# Minibinder design against a Bacteroidota DUF5615 domain-containing protein

Target sequence: MKFLIDAQLPKALAVFMREKGIDAVHTLELPNRNATKDSEIRMLSMANERIVISKDADFYDSYTAKQEPYKLVYLTIGNLSNKDLLHLFDKNLGHLMAVLERSSVVEMNQHFLITLF

Starting binder, 67 residues: NYVWLKVKKKDPAPKPQYEKGLSPKELKIFKKFQKKLIKKAKKVLKVKEKRGEVKEGEVEVPVVLFN

Co-folded model of the target and the binder:
Amino acid sequence: MKFLIDAQLPKALAVFMREKGIDAVHTLELPNRNATKDSEIRMLSMANERIVISKDADFYDSYTAKQEPYKLVYLTIGNLSNKDLLHLFDKNLGHLMAVLERSSVVEMNQHFLITLF
Amino acid sequence: NYVWLKVKKKDPAPKPQYEKGLSPKELKIFKKFQKKLIKKAKKVLKVKEKRGEVKEGEVEVPVVLFN
């Protein structure tokens, strides 16, 4: 199971996931870094079967319209500190990954995880 | 704990189903977000209907409430 983390989220999340043995790449680690377009993120997601993690509703809209990216974790968290974001993932990563084995789009925040697709 | 939102085309007001009774904190969170969660589940039904992915005119949408 592989992840691609959108640039609006901290690199620390990708590092945290890699420390747990999970294949996670942050957008700033890609060749185009902060110039990486959403279309390139969707293309890399499809080509490499990487689950996109993003706060941007445009990825949810793209999935409903044309089933891109490959899979999506849609975070509706607002502006969490890095500490609180890592805590959210530390608590819920096991549930999140288990759900993603059988689903393509999930929404997660501080209060709930809902399986959309 | 899981909450299951069953949404049918002919029944626009789905009732939640629980694996077990919700804790007071889980119930408070569910009540706070209930209308939004049902709205999201209705959206899922509409999208899946458009794709021909709906069986018996219904979908089941799982929700995990965090403690």

The site on this DUF5615 protein centres on its C-terminal stretch, E107 to F117, flanked by Y60 to Q67 and by a helical surface spanning L88 to V99. The binder's second strand pairs with target L113 and T115, and binder F66 sits just beyond that strand. The binder's helix runs from I29 and F33, near target H111, to R51, near target T64.

All structures and binding outcomes here are computed, not measured. Each mutant is compared with the parent, the best design up to that point, and all mutations are in the binder.

1. Y2L/F66M leaves predicted affinity about level with the parent's. Binder Y2 only grazes target V99, and leucine makes no lasting contact. M66 keeps the backbone hydrogen bond to target H111 and most of phenylalanine's neighbours, exchanging target M108 for Q110. A flexible hydrophobic side chain seems an adequate substitute here. Neither mutation is kept.

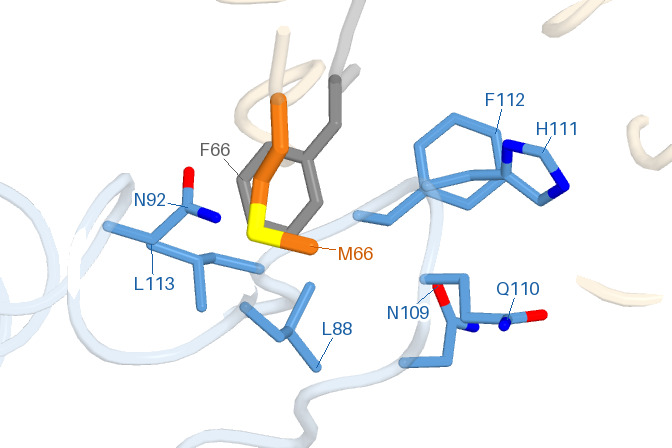
F66M among target N92, H111, F112 and L113, with the old side chain in gray, the new one in orange and target residues in blue. In every panel, a dashed line is a polar contact in that particular model; some don't hold up in repeat predictions, and the text doesn't count them.

2. The binder is changed by V47K, and predicted binding is impaired. Lysine still touches target F117, but binder V44 and K48 lose that ring, and binder R51 loses its hydrogen bond to the backbone of target Y63. The longer, charged side chain probably disturbs the fit of this end of the helix.

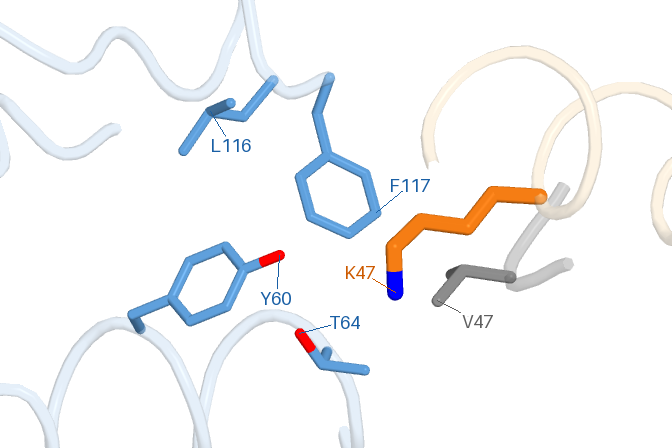
V47K with target Y60, T64, L116 and F117.

3. The outcome of V47F is a predicted loss of target engagement. Phenylalanine retains target F117 and reaches Y63, yet binder V44, K48 and R51 give up the same contacts as with lysine. Since a charged and an aromatic replacement have similar effects, size is the likely shared problem.

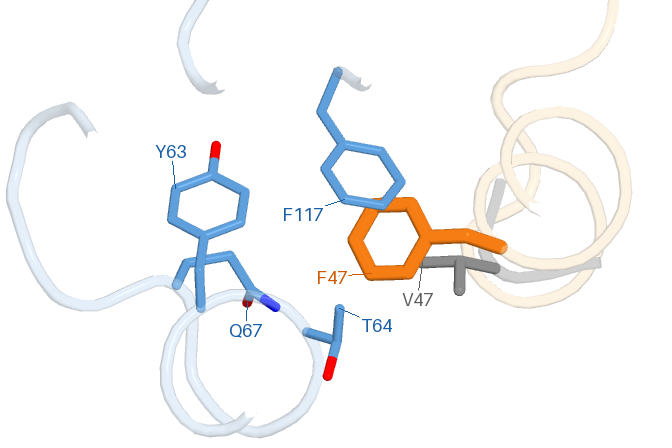
V47F with target Y63, T64, Q67 and F117.

4. If the binder undergoes F33E/F66M, the complex is expected to form less readily. Binder F33 lies against target H111 and F112, whereas glutamate retains only F112. M66 preserves the parent's contacts and was tolerated in mutant 1. Suspicion therefore falls on E33, which puts a charge where ring met ring, although it is not tested alone.

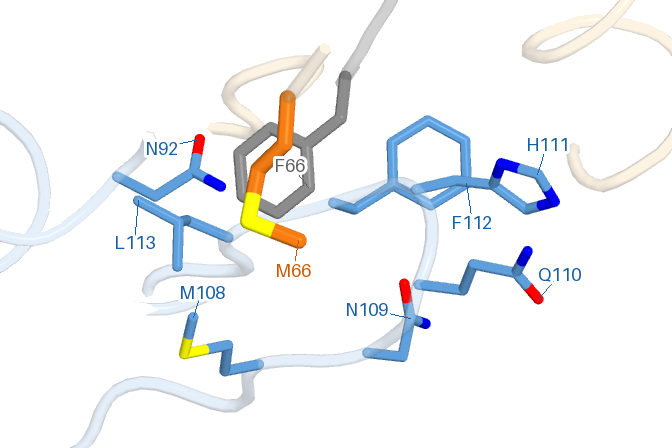
F66M with target N92, M108, Q110, H111, F112 and L113.

5. Between the V44I mutant and the parent, the better predicted binder is the parent. Binder V44 touches both target L116 and F117, while isoleucine touches only L116, and binder R51 slips away from target Q67. Even one added carbon appears to be awkward where the helix meets the target's C-terminus.

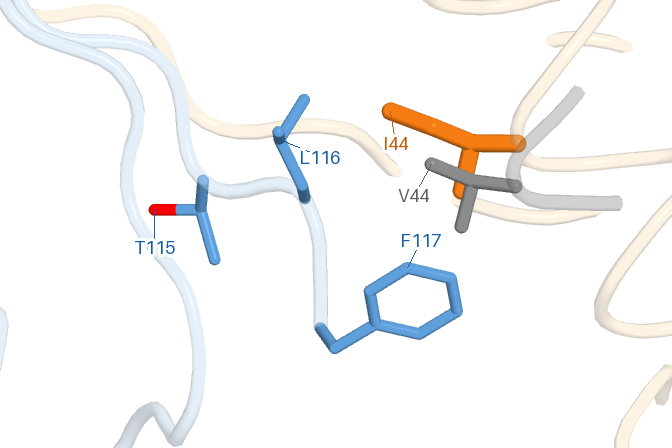
V44I with target T115, L116 and F117.

6. With Y2F/R51E, predicted affinity is greatly diminished. Binder F2 makes firmer contact with target V99, but E51 has no stable partner. Arginine had donated hydrogen bonds to the backbone of target Y63 and T64 and rested against Q67; a carboxylate cannot donate to backbone carbonyls. Binder V44 and K48 also lose target F117. R51E is the likelier cause, though the two mutations are not separated.

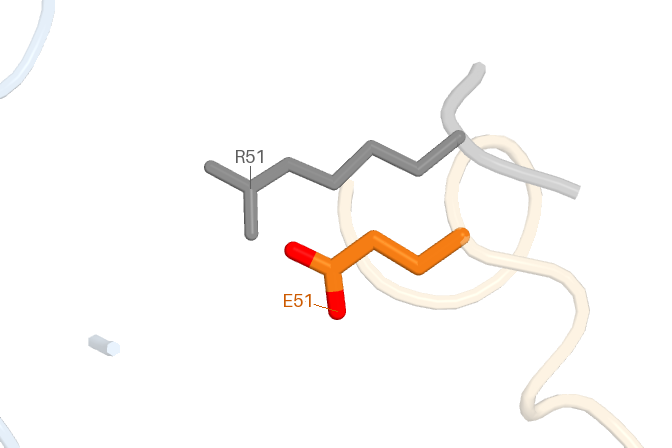
R51E, with the old binder overlaid on the new pose and no target residue near enough to draw.

7. The binder is changed by V61S/P62K, and predicted binding is enhanced. Binder S61 stays against target I114 and adds a hydrogen bond to the backbone of target T115. K62 preserves the strand pairing with T115 and makes a further bond to it through its own backbone, plausibly using the amide hydrogen that proline lacks. Binder V64 gains target H95 and L113, while binder I29 and K40 lose target H111 and I114, respectively. Better hydrogen bonding along the strand may explain the gain, and the pair is carried into the new parent.

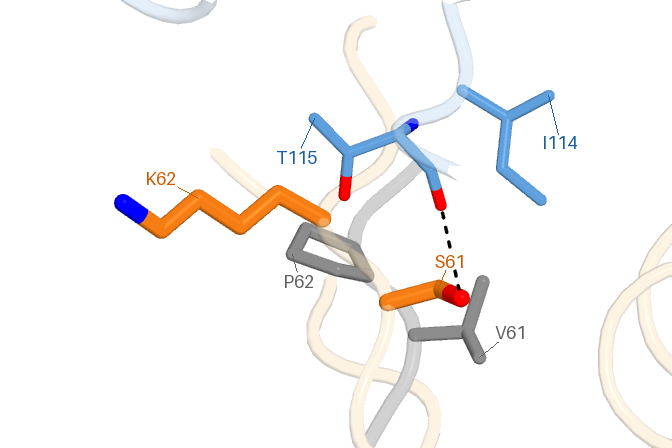
V61S and P62K with target I114 and T115.

8. For K43Y/V47F/F66L, the predicted outcome is weaker engagement. Binder Y43 reaches target Y60, where lysine had no steady partner, but L66 loses target L88 and L113. With F47 in place, binder K48 again leaves target F117, and binder R51 loses its hydrogen bonds to target Y63 and T64. This resembles V47F alone, so the result says little about Y43 itself.

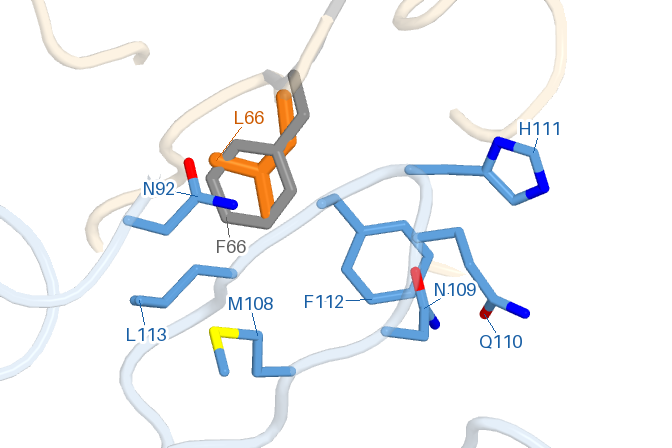
F66L with target N92, M108, H111, F112 and L113.

9. With R51K/L65R/F66L, the complex is expected to form far less readily. No reliable pose emerges, so the new contacts cannot be read. Lysine has less reach and hydrogen-bonding capacity than binder R51, R65 brings a charge near target H111 and F112, and leucine is smaller than the well-surrounded binder F66. Any of these could contribute.

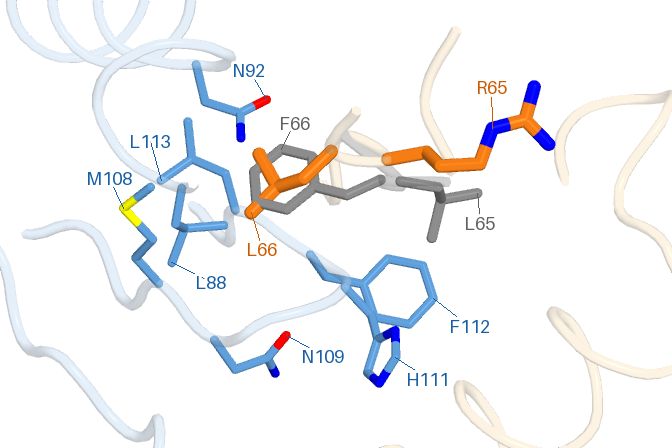
F66L and L65R with target L88, N92, M108, H111, F112 and L113.

10. Of the W4I/K43F/K48L mutant and the parent, the mutant is predicted to bind better. Binder position 4 has no stable target contact before or after. F43 now lies against target Y60 and T64, and L48 keeps target F117 with a fully nonpolar side chain. Binder R51 loses some packing against T64 but retains its hydrogen bonds. Hydrophobic residues plausibly suit this aromatic patch better than lysines, though no mutation is isolated. All three are carried forward.

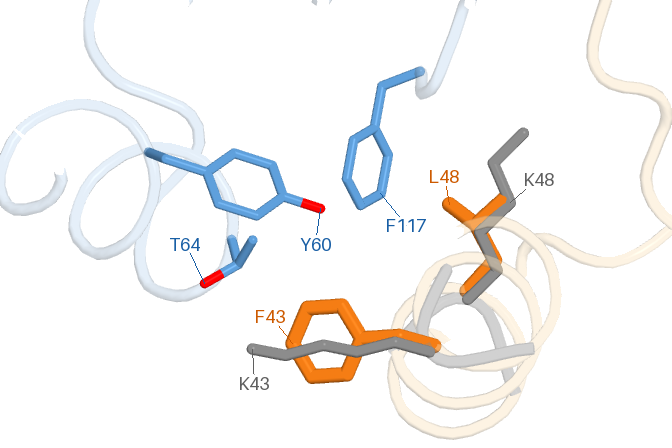
K43F and K48L with target Y60, T64 and F117.

11. Under Q17E/F33N, predicted affinity falls far below the parent's, and the complex cannot be placed with confidence. Binder Q17 is a loop residue with no regular target contact, whereas binder F33 covers target H111 and F112. Replacing that ring with a small polar amide is the more plausible cause.

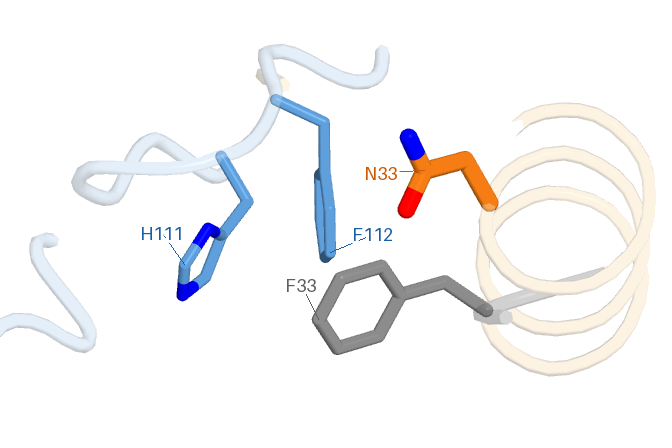
F33N with target H111 and F112, the mutant overlaid on the parent's pose.

12. The binder is changed by V47Q/V63L/F66N, and predicted binding is severely impaired, with no dependable pose. In the parent, binder V47 meets target T64 and F117, binder V63 meets target I114, and binder F66 nestles among target L88, N92 and M108 to L113. Two of these hydrophobic residues become polar and the other grows, so the loss cannot be assigned to one.

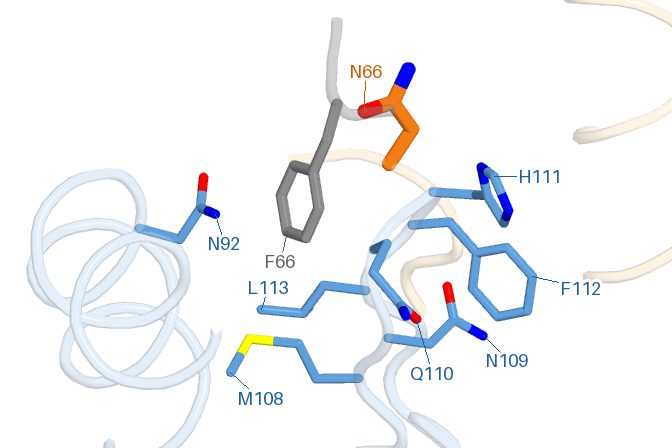
F66N with target N92, M108, H111, F112 and L113, the mutant superposed on the parent's pose.

13. The outcome of K39R/V64I is essentially no change in predicted engagement. Neither lysine nor arginine at binder position 39 holds a target contact. I64, like valine, touches target H95 and L113 and pairs with the L113 backbone. This strand position appears to accept either β-branched residue, and the parent stays as it is.

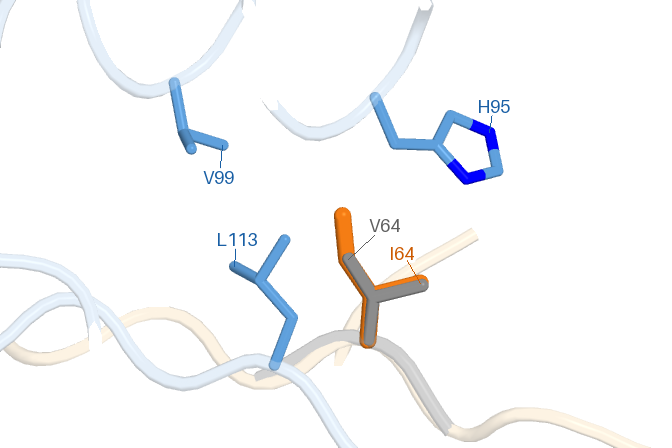
V64I with target H95, V99 and L113.

14. If the binder undergoes E26Q, the complex is expected to form more readily. The mutation removes a negative charge early in the binder's helix, but neither side chain contacts the target steadily. Elsewhere, binder V63 gains target F112, while binder Y2 and F66 lose target V99 and N109, respectively. These small shifts do not explain the gain. Q26 joins the parent.

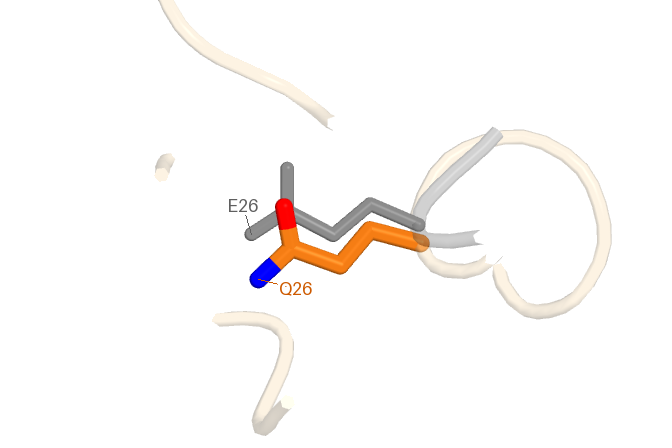
E26Q, with no target residue close enough to show.

15. Between the V47L/V63F mutant and the parent, predicted binding strongly favors the parent. Binder L47 keeps target T64 and F117, and binder F63 keeps target F112 and I114. The losses are along the helix: binder F33 leaves target H111, L37 leaves target F112, and K40 shifts from target E107 toward L116. The added bulk, at either position or both, may push the helix out of place.

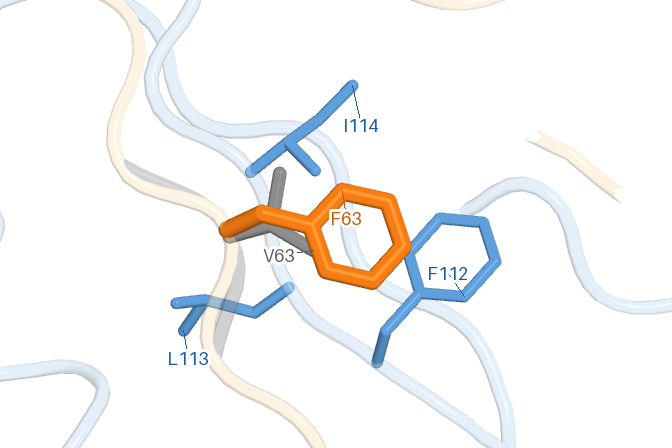
V63F with target F112, L113 and I114.

16. With P24K, predicted affinity is about the same as the parent's. Neither residue at this position near the start of the binder's helix has a lasting target contact, and the rest of the interface is unchanged. The mutation is not kept.

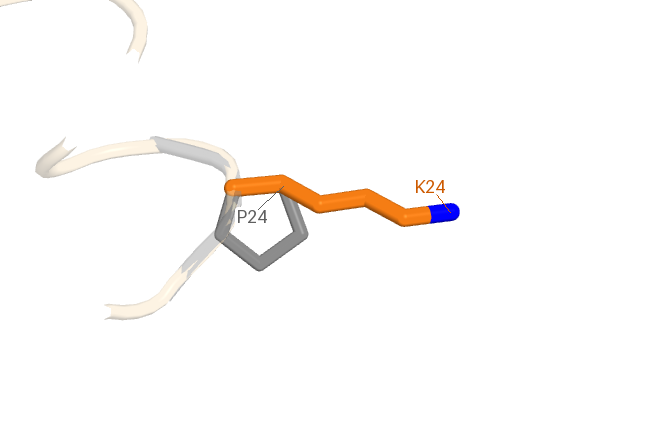
P24K, with no target residue within drawing range.

17. The binder is changed by F33N alone, and predicted binding is heavily impaired. No trustworthy pose is found, showing that this mutation suffices for a loss like that of mutant 11. Together with the F33E mutant, it suggests that target H111 and F112 need a large nonpolar partner. Asparagine's low helix propensity may add to the cost.

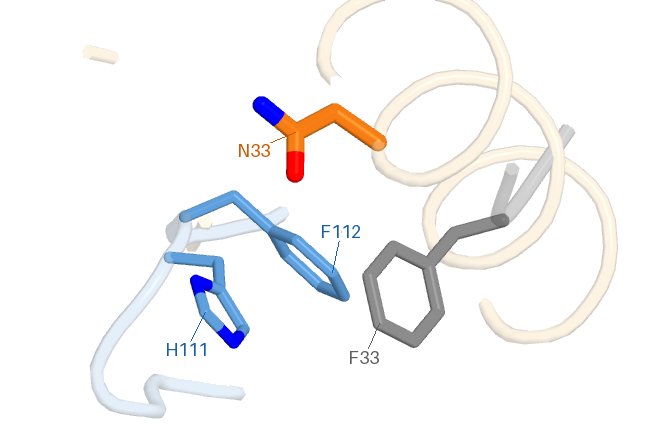
F33N beside target H111 and F112, the mutant overlaid on the parent's pose.

18. For F33N/V64I, the predicted outcome is a large loss of engagement, again without a reliable pose. V64I was tolerated in mutant 13, but this conservative change beside target H95 and L113 does not compensate for removing the binder's F33 ring.

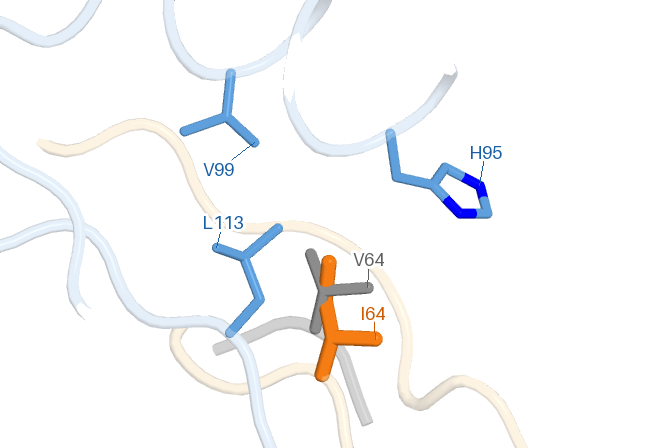
V64I with target H95, V99 and L113.

19. With I29V/F43L/R51Y, the complex is expected to form less readily. Binder V29 only brushes target H111, and L43 loses target T64 and scarcely reaches Y60. Y51 still touches target Q67 and hydrogen-bonds to the target backbone, now at T64 and A65, while binder E53 gains a bond to Q67. These polar contacts may not offset the reduced packing of the two smaller side chains, though the contributions are not separated.

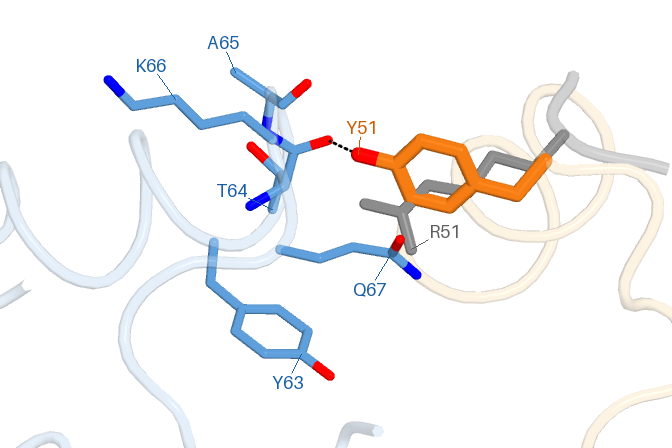
R51Y with target Y63, T64, A65, K66 and Q67.

The best design overall is mutant 14, which carries W4I/E26Q/K43F/K48L/V61S/P62K. It has a confidently modelled interface and is predicted to bind far better than the starting design.

Final sequence: NYVILKVKKKDPAPKPQYEKGLSPKQLKIFKKFQKKLIKKAKFVLKVLEKRGEVKEGEVESKVVLFN

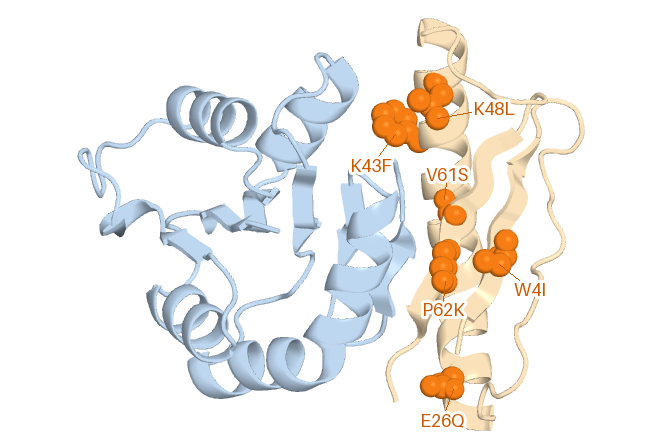
The final complex, with the target in pale blue, the binder in pale orange and side chains that differ from the start as orange spheres.

For this target, the predictions favor a strand that pairs with the target's H111, L113 and T115 backbone. Binder S61 and K62, introduced together in place of valine and proline, add hydrogen bonds at its start. Valine suits binder position 63, valine or isoleucine suits 64, and position 66 appears to want a sizeable hydrophobic residue, with phenylalanine retained and methionine tolerated.

On the binder's helix, the clearest predicted preference is for F33 against target H111 and F112, supported by binder I29 and L37, with binder K40 forming a salt bridge to target E107. Around target Y60, T64 and F117, the favored arrangement is binder F43 and L48 with compact valines at 44 and 47. Binder R51 secures that end through hydrogen bonds to the backbone of target Y63 and T64. Away from the interface, Q26 is favored over glutamate for reasons the contacts do not reveal.

The predictions argue against polar residues at binder position 33 and larger side chains at 44 or 47. Replacing R51, enlarging V63 and putting leucine or asparagine at binder position 66 also accompany weaker predicted binding, though each is tested only alongside other mutations.